Substitutions in a minibinder against a thioredoxin family protein

The target was a thioredoxin family protein from unclassified Bacillota.

Target sequence: MKELKLFYLPFCPYCNKAKDYLDELMKDDRYSSISIRWIHEGKEKELADAHDYYLVPTFYDGDKKLHEGAVNKSQVRNILDSLIKI

Starting binder sequence: NLKIEEALEEYRQYIIDYVRENGIEPKEENVEIELEELRKALESKVASGEKSIEEVLREEREILPGEIERIKKAANQ

Backbone model:
């Protein structure tokens, strides 16, 4: 199981768009091994502060930042594809 | 608990008004996420005697402006 960490804030428009994109893309069985950990940066501040980012949404694979800031569906698809490659 | 439920409903209206006043849509899903986090804080800190309900609510209201400013910055990318 690969874990995708996603730092967000409620009411953030691009965070809400990321959720909509993920809800649709994750219906594809090729991504069935991916688990999404949504991290509310305001409520898990110590965890968020341990990561070097400035904008939400921000995507991480472990300690590796995959994307920071505004995102479109193609970029989210590329993020998911990167998690299932060697 | 009746007092915790009353606090949650008071904060629901507060956060909807605050978010809307800042030009952000108060999407129900996002409001529910915030209320669930507040419920966890209330149930933990009030039950243990660490903080009063009013103190937890005041702290949540103090955090919100900074989060809203981050959301506005994120929206302008």
């Amino acid at each position: 199981m690969k874990e995708l960490k996603l730092f967000y804030l409620p009411f953030c428009p691009y965070c809400n768009k990321a959720k909509d994109y993920l809800d649709e893309l994750m219906k594809d069985d090729r991504y069935s091994s991916i688990s999404i950990r949504w991290i509310h940066e305001g409520k898990e501040k110590e965890l968020a502060d341990a990561h070097d980012y400035y904008l939400v949404p921000t995507f991480y694979d472990g300690d590796k930042k995959l994307h920071e800031g505004a995102v479109n569906k193609s970029q989210v698809r590329n993020i998911l594809d990167s998690l299932i490659k060697i | 608990n009746l007092k915790i439920e009353e606090a949650l409903e008071e904060y629901r209206q507060y956060i909807i008004d605050y978010v809307r006043e800042n030009g952000i849509e108060p999407k129900e899903e996002n409001v529910e996420i915030e209320l669930e986090e507040l419920r966890k804080a209330l149930e933990s800190k009030v039950a243990s005697g660490e903080k009063s309900i009013e103190e937890v609510l005041r702290e949540e209201r103090e955090i919100l402006p900074g989060e809203i400013e981050r959301i506005k910055k994120a929206a302008n990318q």

All structures and binding outcomes reported here were computed, not measured.

Swapped into the starting binder, aspartate in place of Glu67 and glutamine in place of Ala74, both in helix 3, boosted predicted binding. Asp67 still lay against target Leu9. Whereas Ala74 had only packed against target Val56, Gln74 reached target Tyr14 and Leu55 and hydrogen-bonded to the Val56 backbone, plausibly anchoring the helix end. Binder Glu34 also gained a salt bridge to target Lys43. This variant became the parent sequence.

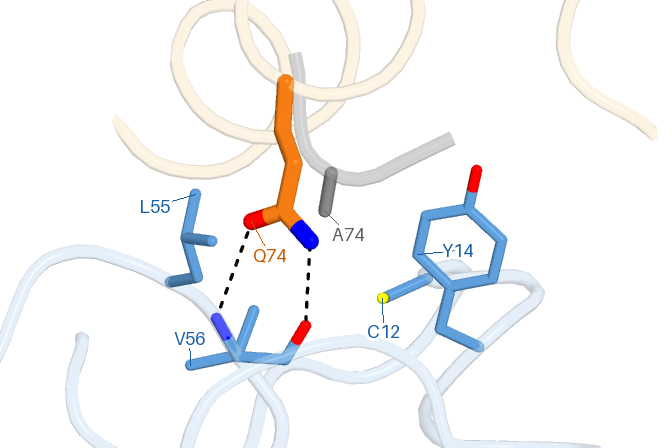
Glutamine (orange) in place of Ala74 (gray), with target Cys12, Tyr14, Leu55 and Val56 (blue). Dashes in these pictures mark polar contacts in a single prediction; only those that persist from model to model count as bonds in the text.

Applied to helix 3, glutamate in place of Gly66 and arginine in place of Lys73 were predicted to be highly detrimental. Neither original residue made a steady contact in the parent sequence, and the variant could not be docked reliably, leaving the cause unclear. Both substitutions were discarded.

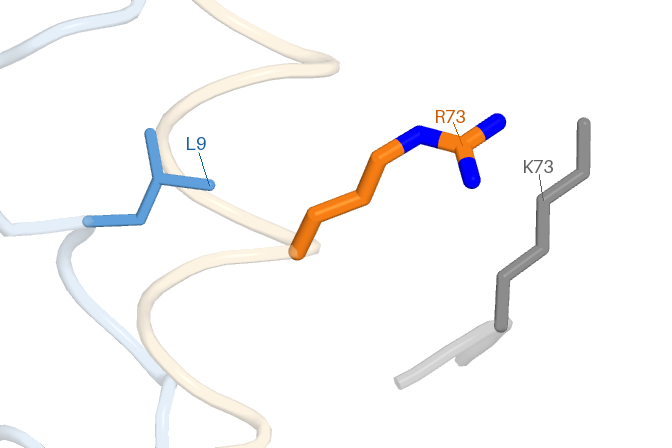
Arginine in place of Lys73, overlaid on the parent pose, with target Leu9.

The sequence containing arginine in place of Asn30 (helix 2) and valine in place of Ile63 (helix 3) was predicted to bind much more loosely and was dropped. Val63 kept its contacts with target Gly42 and Lys43. Arg30 still touched target Pro10 and Phe11 but lost asparagine's hydrogen bonds to the Phe11 backbone and Asn16, suggesting that the long side chain fitted poorly.

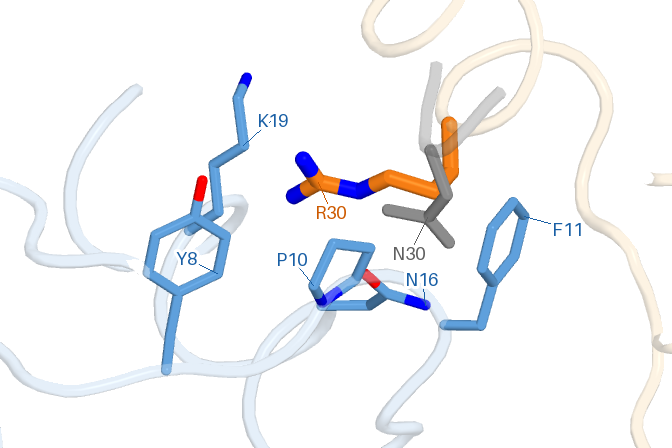
Arginine in place of Asn30, with target Pro10, Phe11 and Asn16.

Against the parent sequence, a variant with glycine in place of loop residue Pro26 and glutamate in place of Asp67 was a far weaker predicted binder. Position 26 only grazed target Phe11 in either form, while Glu67 added target Gly42 to its Leu9 contact. The contacts explained little, although glycine may have loosened the loop. Neither change was kept.

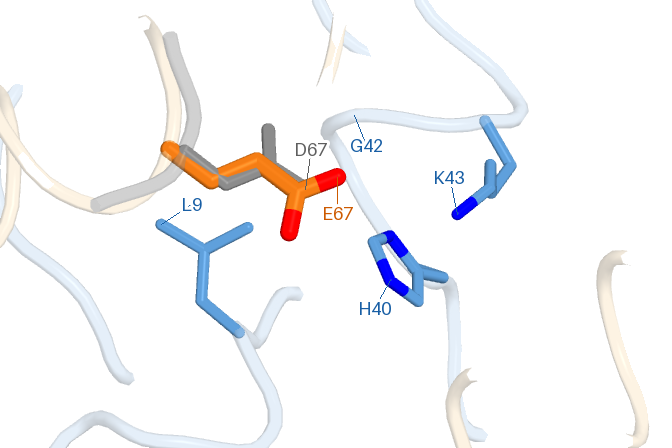
Glutamate in place of Asp67, with target Leu9, His40, Gly42 and Lys43.

Modelled with leucine in place of loop residue Lys27 and arginine in place of Asn30, the binder seemed much weaker, and the pair was rejected. Leu27 settled against target Asn16, which lysine had scarcely reached. Arg30 hydrogen-bonded to Asn16 but lost target Pro10 and the bond to the Phe11 backbone, again suggesting a poor fit.

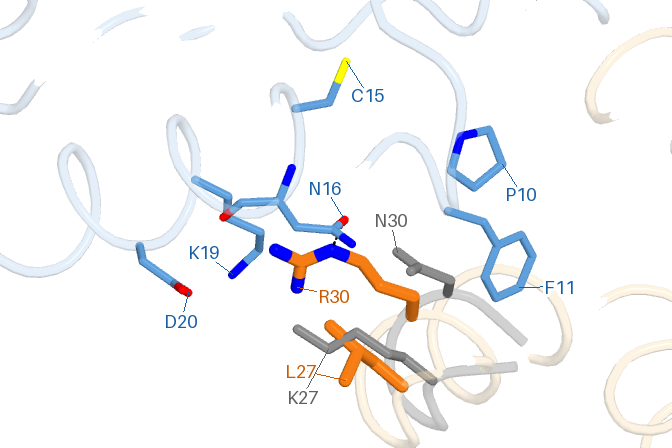
Arginine in place of Asn30 and leucine in place of Lys27, with target Pro10, Phe11 and Asn16.

Introducing aspartate in place of Glu37 (helix 2) and asparagine in place of Asp67 sharply impaired predicted binding. Asp37 formed a salt bridge with target Lys43, which glutamate had only brushed, and Asn67 stayed against target Leu9. Binder Ile63 lost contact with Lys43, but the contacts did not account for so large a decline. The parent sequence was retained.

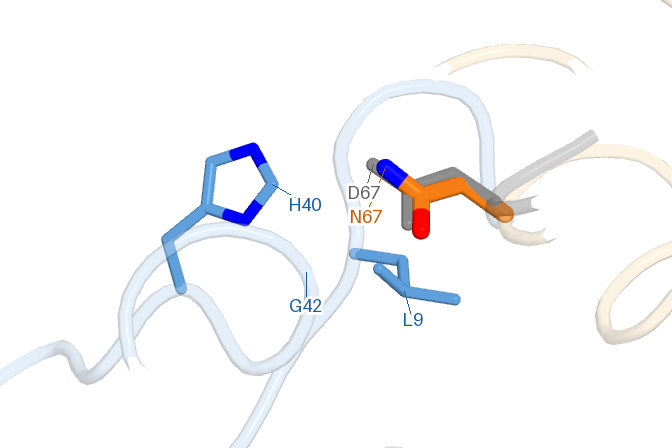
Asparagine in place of Asp67, with target Leu9, His40 and Gly42.

Tyrosine in place of loop residue Ile24, together with alanine in place of Leu64 (helix 3), was predicted to harm binding severely and was not adopted. Both original residues lay at the fringe of target Phe11, and the variant had no dependable pose. Enlarging one and truncating the other may have disturbed the hydrophobic packing around that ring.

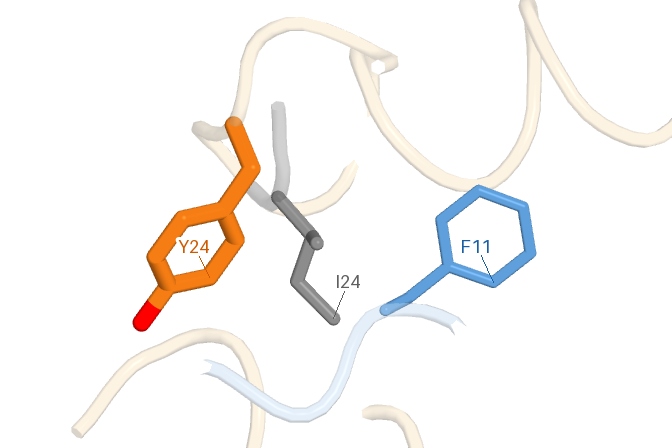
Tyrosine in place of Ile24, overlaid on the parent pose, with target Phe11.

The sequence carrying tyrosine in place of Ile15 (helix 1) and isoleucine in place of Lys27 bound far more loosely in the model and was set aside. Ile15 had packed against target Phe11, while Lys27 was peripheral. No trustworthy pose emerged, possibly because tyrosine crowded the space that Phe11 occupied.

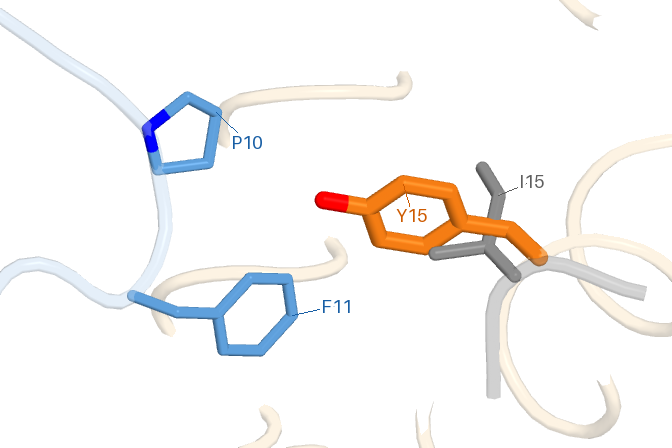
Tyrosine in place of Ile15, with target Pro10 and Phe11.

Compared with the parent sequence, the variant with glutamate in place of Lys27 and phenylalanine in place of Asp67 had much lower predicted affinity and was discarded. Position 27 remained peripheral. Phe67 extended beyond target Leu9 to Pro10 and His40, but binder Arg70 lost Leu9 and Ile63 lost target Lys43, so the ring may have displaced its neighbours.

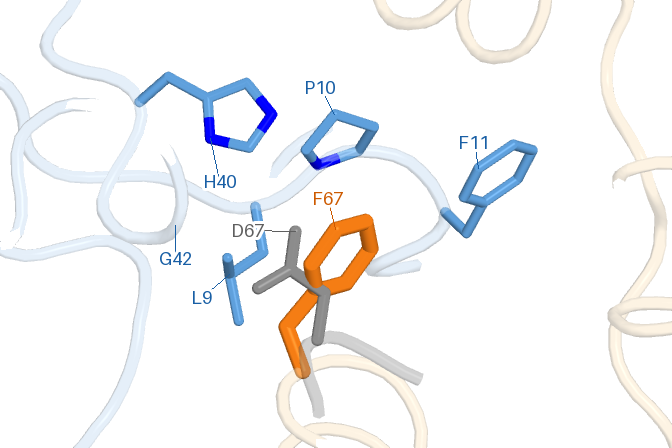
Phenylalanine in place of Asp67, with target Leu9, Pro10 and His40.

With valine in place of Glu34 (helix 2) and glutamate in place of Asp67, the modelled binder appeared far weaker, and neither substitution was kept. Glu67 still touched target Leu9. Val34 preserved packing against target Pro10 and Phe11 but could not replace glutamate's hydrogen bond to His40 or its salt bridge to Lys43, a likely source of the loss.

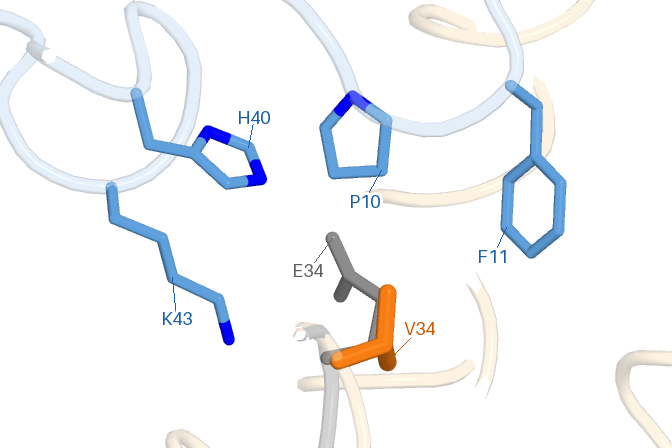
Valine in place of Glu34, with target Pro10, Phe11, His40 and Lys43.

Swapping in aspartate in place of Asn30 and leucine in place of Ile71 (helix 3) greatly reduced predicted binding, so the parent sequence stood. Leu71 kept isoleucine's contacts with target Leu9, Phe11 and Cys12. Asp30 kept both hydrogen bonds but lost target Pro10, and binder Glu34 lost its bond to target His40. Exact shape or charge may have mattered more than the contacts revealed.

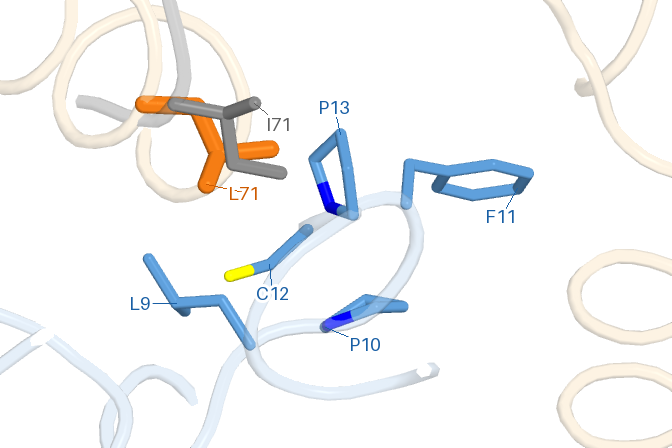
Leucine in place of Ile71, with target Leu9, Phe11 and Cys12.

Histidine in place of Ile68 (helix 3) and phenylalanine in place of the terminal Gln77 were predicted to be strongly unfavorable and were rejected. The original residues had only skimmed target Phe11 and Leu55, respectively, and the variant could not be placed with confidence. A polar ring may have been ill suited to the hydrophobic surroundings of Phe11.

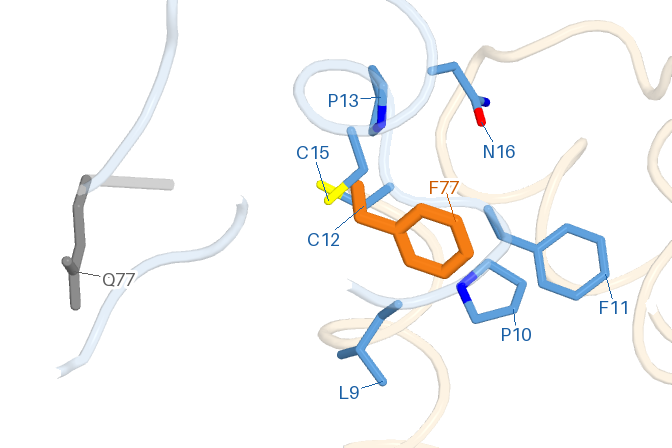
Phenylalanine in place of Gln77, overlaid on the parent pose, with target residues Leu9 to Pro13, Cys15 and Asn16.

The sequence with aspartate in place of Glu60 and phenylalanine in place of Ile63, both in helix 3, was computed to bind much less tightly and was dropped. Glu60 had formed a salt bridge with target Lys43, and Ile63 had packed against Gly42 and Lys43. The pose became uncertain, perhaps because a shorter acid and a bulkier ring fitted this target loop poorly.

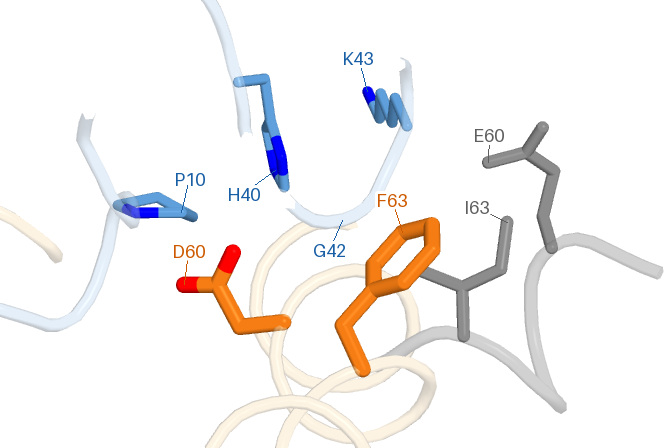
Phenylalanine in place of Ile63 and aspartate in place of Glu60, with target His40, Gly42 and Lys43.

Relative to the parent sequence, the variant with phenylalanine in place of both Tyr14 (helix 1) and Glu37 was predicted to bind more tightly. Position 14 made no steady contact in either form. Phe37 packed against target His40 and Lys43, which glutamate had hardly touched, and a ring plausibly suited the imidazole and the lysine's aliphatic stem. Although binder Ile63 and Arg70 each lost a contact, this variant became the parent sequence.

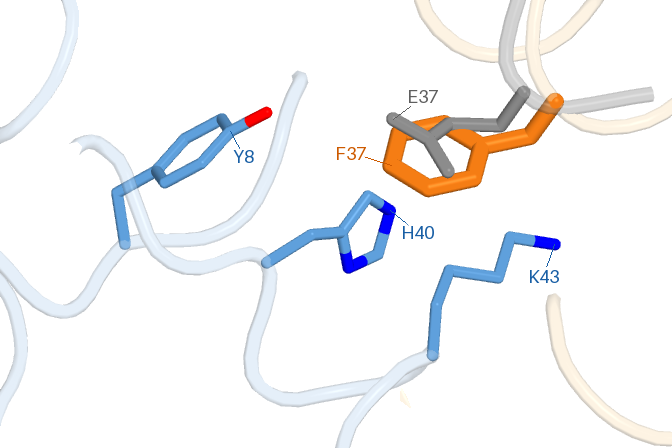
Phenylalanine in place of Glu37, with target Tyr8, His40 and Lys43.

Modelled with alanine in place of Pro65 and glutamate in place of Gly66, the binder seemed stronger, and both were carried forward. Neither original residue had steadily contacted the target, nor did Ala65, but Glu66 formed a salt bridge with target Lys45. Removing proline and glycine probably also steadied helix 3, where Ile63 and Arg70 regained their contacts and Leu64 met target Phe11. The earlier setback with Glu66 may therefore have reflected Arg73 or the different sequence background.

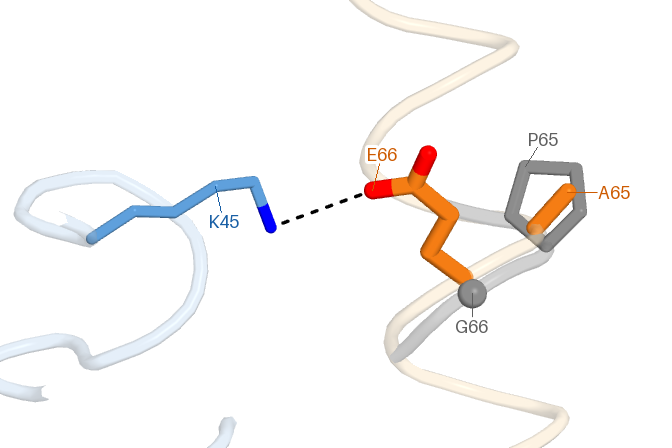
Glutamate in place of Gly66 and alanine in place of Pro65, with target Lys45.

Placed in this parent sequence, tryptophan in place of Pro26 and leucine in place of Glu34 severely impaired predicted binding and were discarded. Trp26 pressed against target Phe11 more than proline had. Leu34, like valine, kept target Pro10 and Phe11 but gave up the polar links to His40 and Lys43, again pointing to a need for glutamate.

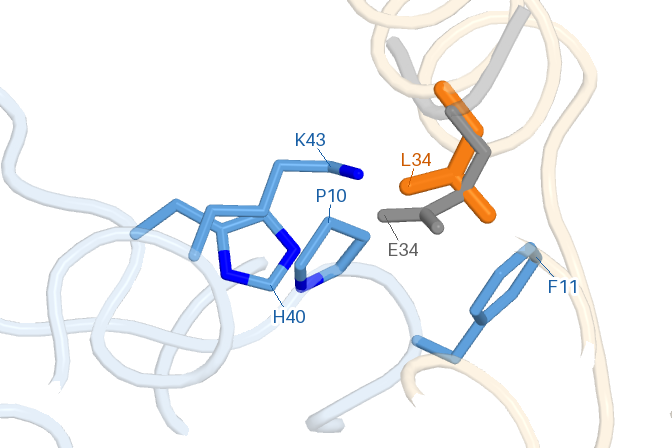
Leucine in place of Glu34, with target Pro10, Phe11, His40 and Lys43.

Phenylalanine in place of Ile71, combined with methionine in place of Gln74, was predicted to be very detrimental and was not retained. Phe71 kept target Cys12 but exchanged Leu9 and Phe11 for Pro13. Met74 packed along target Tyr54, Leu55 and Val56 without glutamine's backbone hydrogen bond. Binder Asn30 also lost its bond to target Phe11, suggesting a wider shift.

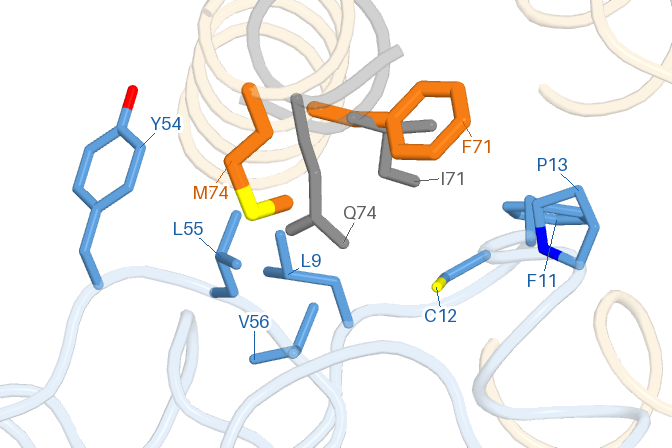
Phenylalanine in place of Ile71 and methionine in place of Gln74, with target Leu9, Phe11, Cys12, Pro13 and Tyr54 to Val56.

The sequence containing proline in place of Glu60 and asparagine in place of Asp67 was predicted to bind far more loosely and was rejected. Asn67 remained against target Leu9. Pro60 lost the salt bridge to target Lys43 and may have distorted helix 3, where Ile63 also lost that lysine.

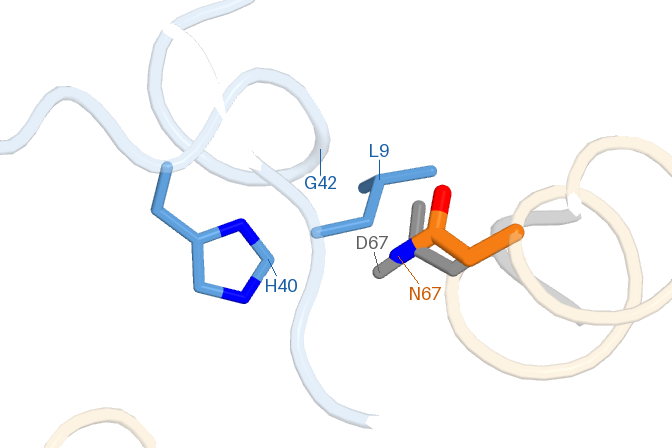
Asparagine in place of Asp67, with target Leu9, His40 and Gly42.

The best design carried Phe14, Phe37, Ala65, Glu66, Asp67 and Gln74. It had a confidently modelled interface and was predicted to bind far better than the starting sequence.

Final binder sequence: NLKIEEALEEYRQFIIDYVRENGIEPKEENVEIELEFLRKALESKVASGEKSIEEVLREEREILAEDIERIKKQANQ

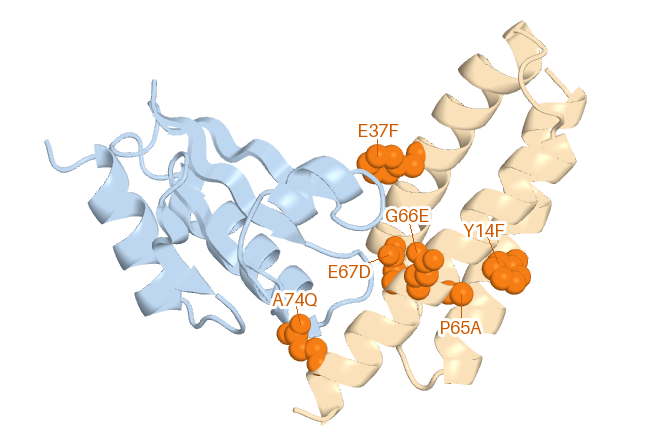
The final complex, with the target in pale blue, the binder in pale orange and the substituted side chains as orange spheres.

Because substitutions came in pairs, the role of each remained an inference. The predictions favored enclosing target Phe11 with aliphatic binder residues at positions 15, 19, 24, 31, 64, 68 and 71, with Ile71 also covering target Leu9 and Cys12. They favored binder amides for hydrogen bonding to exposed target backbone, Asn30 at Phe11 and Gln74 at Val56. Around target His40, Lys43 and Lys45, they favored glutamates at binder positions 34, 60 and 66, alongside Phe37 and Ile63. Against target Leu9 they favored the short Asp67 and Arg70, which also paired with target Glu41. They disfavored variants that replaced Asn30 or Asp67, traded the polar bonds of Glu34, Glu60 or Gln74 for nonpolar side chains, or put new rings around target Phe11.